This site sets a binder two chemical problems at once. Greasy leucine and phenylalanine side chains on the target's helices need to be covered by nonpolar groups, but acidic residues sit among them, and a nearby loop offers a lysine and exposed backbone. A binder has to bury the first kind of surface without leaving the second unanswered. The target is a DUF1048 domain-containing protein from Weissella, and the binder is a nanobody. Nothing here is tested at the bench: the structures and every effect on binding are model predictions.

Target sequence: MNLMNTFTKQLNEKKEYRAMVKRAEKLPADYFHAFKAIQSYAFTMGTIDWHLFDDVIDLLELGAAEQKPVKMIVGDDVAAFVDELIGEDRYDWQAKYRQRLNDYFKNR

Starting binder sequence: QVQLVETGGGLVQPGGSLRLSCTASGFTFSKKFMTWYRQAPGKQRELVAVILTGGRVKNYTDSVRGRFTISRDNTKNMVYLQMNSLKPEDTAVYYCNVVKSDSWGQGTQVTVSS

In silico complex, binder last:
Amino acid sequence: MNLMNTFTKQLNEKKEYRAMVKRAEKLPADYFHAFKAIQSYAFTMGTIDWHLFDDVIDLLELGAAEQKPVKMIVGDDVAAFVDELIGEDRYDWQAKYRQRLNDYFKNR
Amino acid sequence: QVQLVETGGGLVQPGGSLRLSCTASGFTFSKKFMTWYRQAPGKQRELVAVILTGGRVKNYTDSVRGRFTISRDNTKNMVYLQMNSLKPEDTAVYYCNVVKSDSWGQGTQVTVSS
Repeated sequence: MNLMNTFTKQLNEKKEYRAMVKRAEKLPADYFHAFKAIQSYAFTMGTIDWHLFDDVIDLLELGAAEQKPVKMIVGDDVAAFVDELIGEDRYDWQAKYRQRLNDYFKNR
Repeated sequence: QVQLVETGGGLVQPGGSLRLSCTASGFTFSKKFMTWYRQAPGKQRELVAVILTGGRVKNYTDSVRGRFTISRDNTKNMVYLQMNSLKPEDTAVYYCNVVKSDSWGQGTQVTVSS
């Protein structure tokens, strides 16, 4: 694997994530607070695909433009809303740490 | 290009029911949120319902909650709106769309009148 290609990819992903956050900061306050709560929950659940946050922001921007309450967009069960977005696209931290441990012993 | 075709509108009496259908193309349907809007005479088009990709999470504007049900069939690229207990206030042209699309279908007219 080319280290420069990997480094460049990581920088691009970081740039894209920051741009996404800046989009969210332009939302009206109640929408932005909802986004932050959704983001926090999604991270706790192991979300790794940043594109779901772009989709959330698209929908929140729609709700704001339509002058609808946030609740119309995210519903009464916001966790269910986020769980459907995440689906099965979750980082498996356990698998990664298991692999790190096994890799340590491969060179011993 | 996004293309949307709405069908199923008609004239019904108050208390009646209608089922609207929307055929969508030009995008990966199963990976996009779908919406229904309506535009009553003399009013701006308003968001009525949204359905997420999995079809289990569905949200509605207050005026239709409990009476309308949005649903989708990802194998046929279709979205539906089941409208029950219709009121004269529901009279409008109904449109489906994908979130963040500037393309609109012709819509389907729903008229609720005695």

Binder residues are numbered sequentially along the chain. In the starting model, binder F33 (CDR1) and L52 (CDR2) cover the target's greasy helical surface, and CDR2 backbone from G54 to V57 hydrogen-bonds to target E84. Framework residues E46 and L47 reach K68 and E66, while V99 and K100 (CDR3) meet D58. Each variant below is compared with the current lead, which at first is this design.

The first variant combines T53S/R56S/K100L. In the lead, T53 only grazes target E84, R56 pairs with E84 through both its charge and its backbone, and K100 forms salt bridges with D58 and E61 while lying near the like-charged R23. With T53S/R56S/K100L, the binder is predicted to hold the target far less firmly, so the lead stands. The model settles on no reliable arrangement, so new contacts cannot be read. Losing two positive charges that face acidic residues is a likely factor, though the substitutions are not separated.

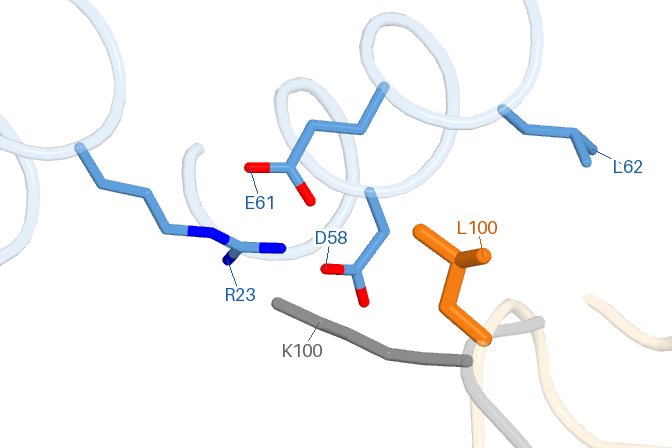
Close-up of K100L, with the old side chain in gray, the new one in orange and target residues R23, D58, E61 and L62 in blue. In every panel, a dashed line is a polar contact in that particular model; the text goes by what most predictions agree on, which may be fewer bonds.

The next variant carries F33I/V50L/N59K. F33 packs against D55, L59 and L85; V50 lies at the edge of L59, M72 and I73; N59 uses its side chain to hydrogen-bond to the backbone of I73. F33I/V50L/N59K is worth a look, because it is predicted to impair binding to the target, and the lead is kept. The binder shifts: I33 just grazes D58, L50 and K59 find no lasting partner, and the framework contacts to K68 and E66 weaken. Isoleucine probably covers less surface than the aromatic ring, but the three effects cannot be told apart.

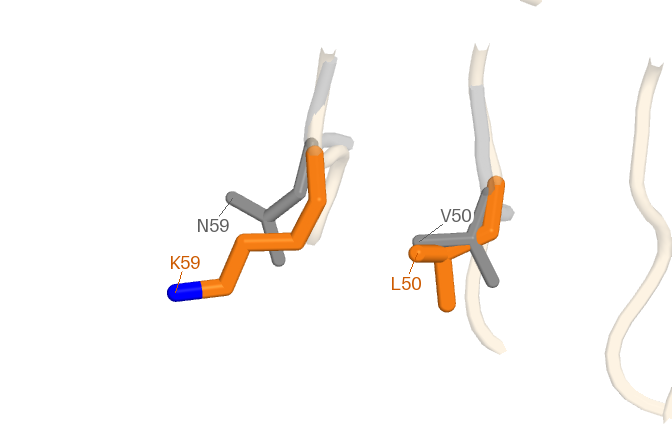
Close-up of N59K and V50L, with the old binder laid onto the new pose and no target residue near enough to be drawn.

The substitution G55A falls in CDR2, where G55 hydrogen-bonds to E84 through its backbone. The binder is changed by G55A. What follows for binding is a predicted enhancement, and the variant becomes the lead. A55 keeps the same backbone hydrogen bond, so the contacts do not explain the gain.

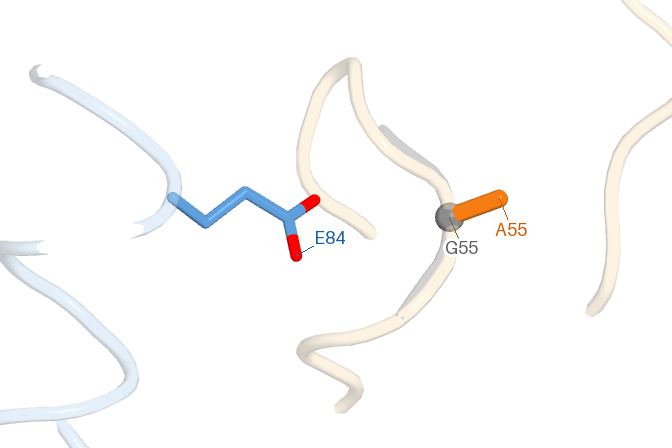
Close-up of G55A beside target residue E84.

L52Y replaces a CDR2 leucine that packs on F81, E84 and L85. Predicted binding strength for the L52Y variant seems much lower than for the current lead, which therefore stays in place. Y52 turns to L59, V74 and F81 and hydrogen-bonds to the backbone of I73, but the framework contacts of E46, L47 and T61 with E66 and K68 disappear. The bulkier, more polar side chain probably gains its new contacts at the expense of the wider fit.

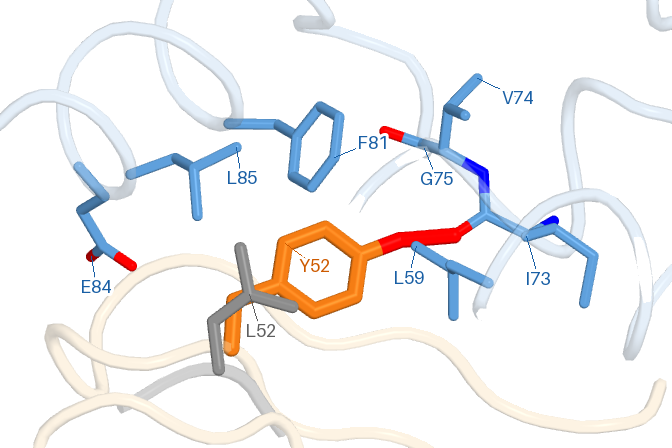
Close-up of L52Y among target residues L59, I73, V74, G75, F81, E84 and L85.

R56G tests the neighboring CDR2 arginine, whose backbone hydrogen-bonds to E84 in this lead. With R56G, the overall complex is modelled as far more loosely bound, and the lead is unchanged. G56 only brushes E84, and the backbone hydrogen bonds from A55 and V57 are lost as well. Glycine's lack of a side chain may leave this stretch too flexible to stay in place.

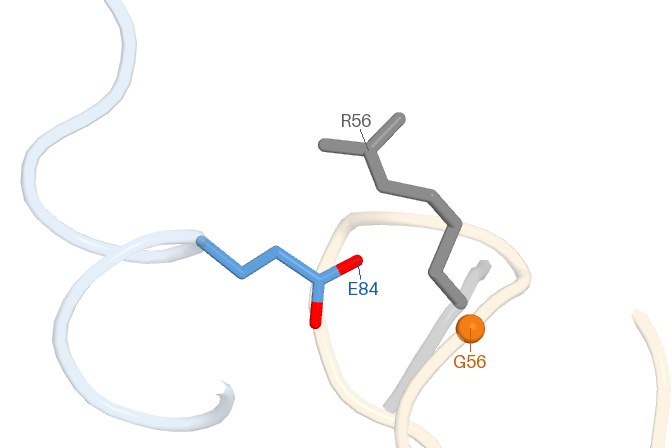
Close-up of R56G beside target residue E84.

L52I/A55G pairs a change of shape at L52, still packed on F81, E84 and L85, with a return to glycine at A55, which holds E84 by its backbone. With L52I/A55G, the binder is expected to hold the target less firmly, and it is not carried forward. I52 keeps F81 and E84 but loses L85, G55 keeps its hydrogen bond, and K100 gives up its salt bridge with D58. The branched side chain may fill the greasy patch less well, although the glycine could also contribute.

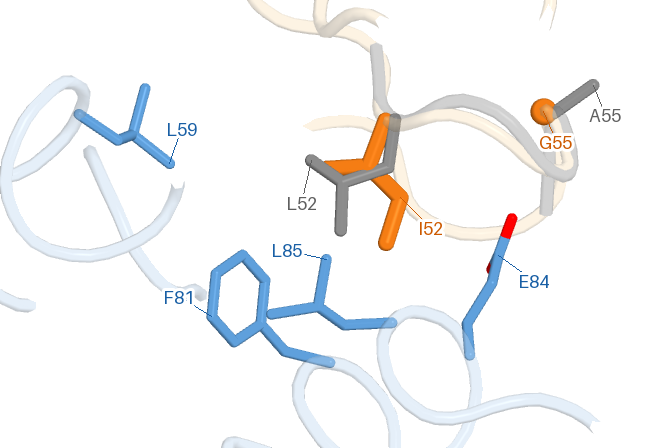
Close-up of L52I and A55G with target residues L59, F81, E84 and L85.

F33K/N59W/K100E changes three loops at once. F33 covers D55, L59 and L85, N59 hydrogen-bonds to the backbone of I73, and K100 makes its salt bridge with D58. F33K/N59W/K100E is worth a look, because it is predicted to impair binding to the target severely; the lead remains. No dependable pose emerges. A charge in place of the phenylalanine and an acid facing D58 both look unfavorable, but their shares are unknown.

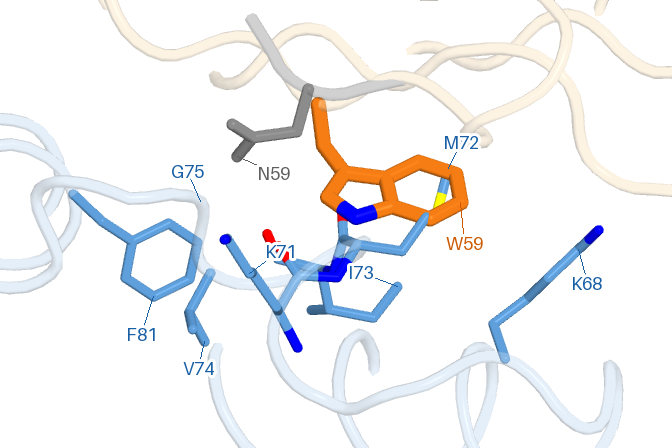
Close-up of N59W, with the variant laid onto the earlier design's pose, near target residues K68, K71, M72, I73, V74, G75 and F81.

L52E/T53R puts two charges side by side in CDR2, replacing the leucine that packs on F81, E84 and L85 and a threonine that merely skims E84. The binder is changed by L52E/T53R. What follows for binding is a large predicted impairment, and the lead holds. Again the model finds no trustworthy arrangement. Glutamate is a poor match for a greasy patch beside another acid, which is the likeliest reason, though T53R is not tested alone.

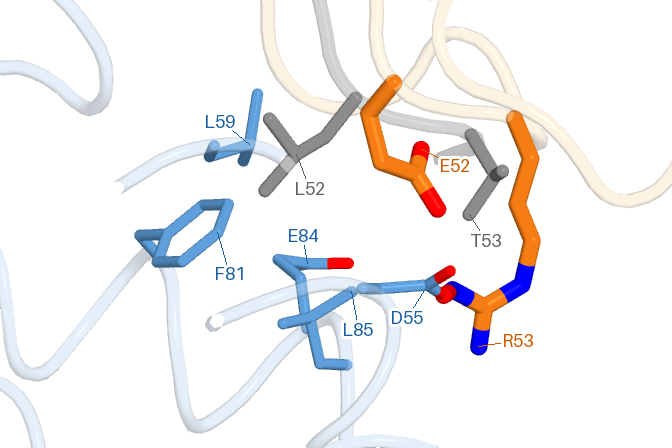
Close-up of L52E and T53R with target residues D55, L59, F81, E84 and L85.

T35I alters a CDR1 residue that makes only slight contact with L62. Predicted binding strength for the T35I variant seems lower than for the current lead, which is retained. I35 touches L59 and L62 lightly, Y37 and V50 gain packing on those same leucines, and L47 loses E66. More greasy contact thus accompanies a weaker prediction; the larger side chain may disturb its neighbors, but the contacts do not settle it.

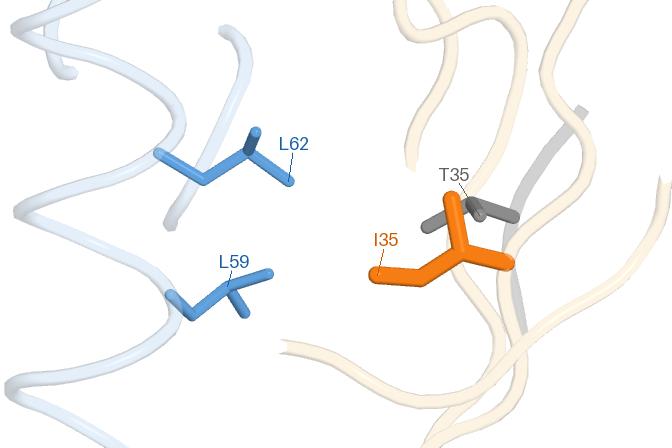
Close-up of T35I beside target residues L59 and L62.

T53P/A55G/K100P changes CDR2 twice and CDR3 once. T53 scarcely meets E84, A55 hydrogen-bonds to it by backbone, and K100 has both packing and a salt bridge with D58, with R23 close by. With T53P/A55G/K100P, the overall complex seems more tightly bound in the model, and this variant becomes the lead. P53 skims E84 and L85, G55 keeps its hydrogen bond, and P100 still packs on D58 without the salt bridge. V57 now reaches A80 and V99 reaches L62, while L47 leaves L62. Removing the like charge near R23 may help, but the gain belongs to the set.

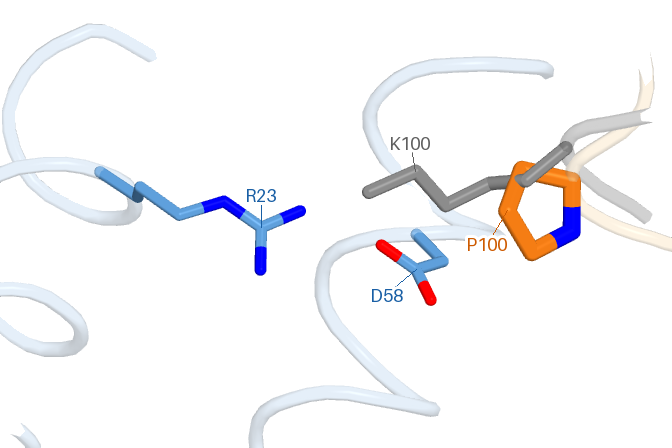
Close-up of K100P beside target residues R23 and D58.

K58Q changes a CDR2 lysine that has no steady partner on the target. With K58Q, the binder is predicted to hold the target far less firmly, and the lead is not replaced. Q58 hydrogen-bonds to the backbone of V74, and R56 packs on A80 and F81, yet Y37 and L47 lose E66 and E46 loses its salt bridge with K68. The new contacts probably do not repay those framework losses.

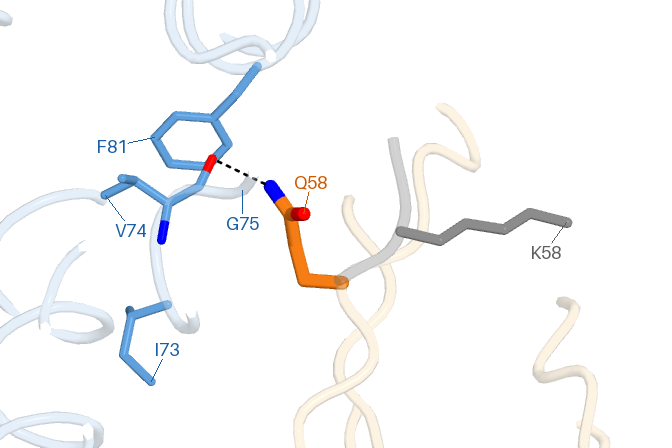
Close-up of K58Q near target residues I73, V74, G75 and F81.

L52K places a positive charge where leucine packs on F81, E84 and L85. L52K is worth a look, because it is predicted to impair binding to the target badly, leaving the lead as it was. No reliable pose results, even with an acidic neighbor available in E84. Burying a charge against F81 and L85 is the probable cost.

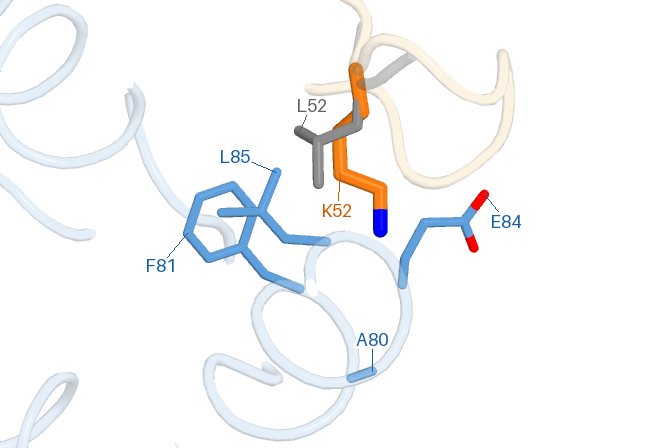
Close-up of L52K with target residues A80, F81, E84 and L85.

P100A trims the CDR3 proline that packs on D58. The binder is changed by P100A. What follows for binding is a predicted impairment, so proline stays. A100 still packs on D58, and R56 even gains a salt bridge with E84, while Y37 loses E66. Proline's stiffer backbone may help hold the loop, since its contact with D58 is not what distinguishes the two.

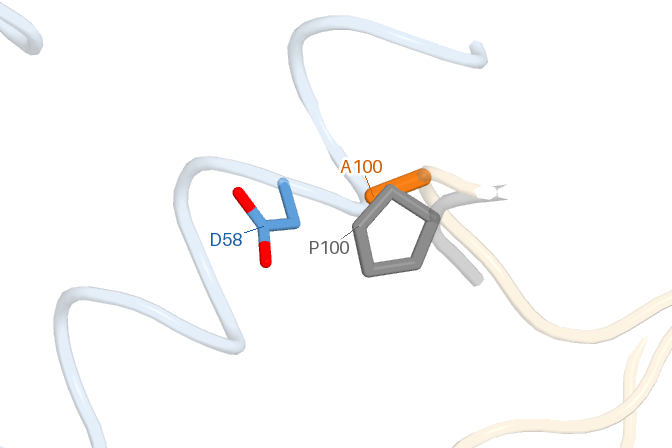
Close-up of P100A beside target residue D58.

G55E/R56G changes two adjacent CDR2 residues, both hydrogen-bonded to E84 through their backbones. Predicted binding strength for the G55E/R56G variant seems lower than for the current lead, which is kept. Both backbone hydrogen bonds survive, so the contacts alone do not account for the loss. An added acid close to E84 is a plausible burden, as is the missing side chain at 56.

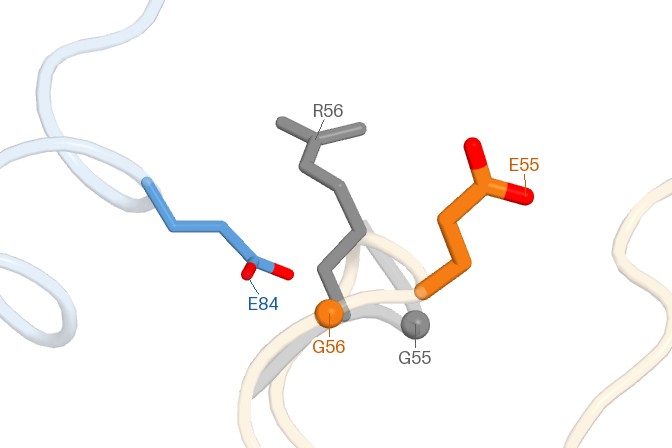
Close-up of R56G and G55E beside target residue E84.

G54Y/V99M enlarges two residues in different loops: G54, which hydrogen-bonds to E84 by its backbone, and V99, which packs on D58, L59 and L62. With G54Y/V99M, the overall complex seems far more loosely bound by prediction, and the lead persists. No pose can be trusted. Added bulk is the common feature and may be the problem, but neither substitution is isolated.

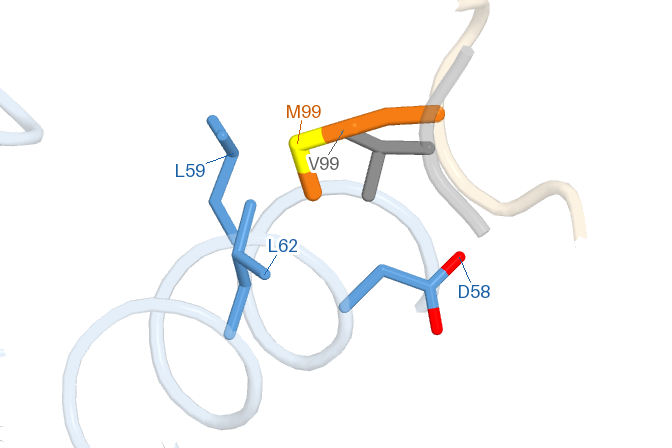
Close-up of V99M with target residues D58, L59 and L62.

R56I/K58R swaps one CDR2 arginine for a greasy residue and turns the nearby lysine into arginine. R56 hydrogen-bonds to E84 by its backbone, and K58 has no steady partner. With R56I/K58R, the binder is predicted to hold the target more firmly, and it becomes the lead. I56 keeps the backbone hydrogen bond and adds packing on E84, P53 gains L85, and V57 loses its packing on E84. R58 still has no lasting contact, though it preserves the positive charge. The side-chain packing of I56 may help, but the pair is tested only together.

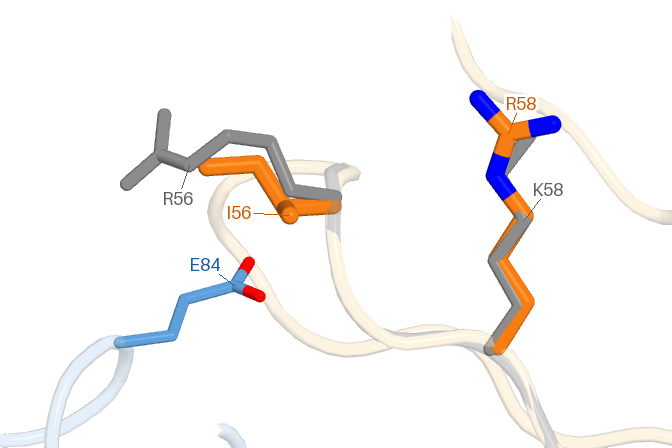
Close-up of R56I and K58R beside target residue E84.

This last lead is the best design overall. It differs from the start by T53P/R56I/K58R/K100P, with G55 back to its original glycine, and is predicted to bind far more strongly than the start.

Final binder sequence: QVQLVETGGGLVQPGGSLRLSCTASGFTFSKKFMTWYRQAPGKQRELVAVILPGGIVRNYTDSVRGRFTISRDNTKNMVYLQMNSLKPEDTAVYYCNVVPSDSWGQGTQVTVSS

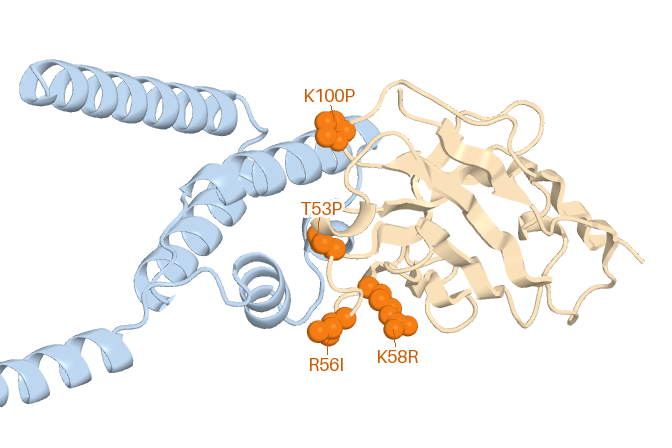
The whole final complex, with the target in pale blue, the binder in pale orange and the side chains that differ from the start as orange spheres.

Taken together, the predictions favor a binder that answers the greasy helices with closely fitted nonpolar side chains and meets the acidic rim mostly with backbone. Position 52 is the clearest case: leucine suits F81 and L85, while tyrosine and lysine each cost a great deal alone, and isoleucine and glutamate appear only in losing combinations. An aromatic residue at 33 and a compact valine at 99 fit the same surface, though their replacements are never tested singly.

The CDR2 stretch from 54 to 57 should keep its backbone hydrogen bonds to E84. Position 56 seems to want a real side chain, and isoleucine serves in the best design; glycine there is costly alone. Position 55 is less settled, since alanine helps in one background and glycine belongs to the later leads. A positive charge at 58 looks worth keeping, even without a visible partner. At 100, proline is favored over alanine, whereas its advantage over lysine is not isolated. The framework contacts of Y37, E46 and L47 with E66 and K68 also deserve protection, because they often weaken in the poorer variants. What to avoid is charge or excess bulk at 52, and any new contact bought by disturbing the rest of the interface.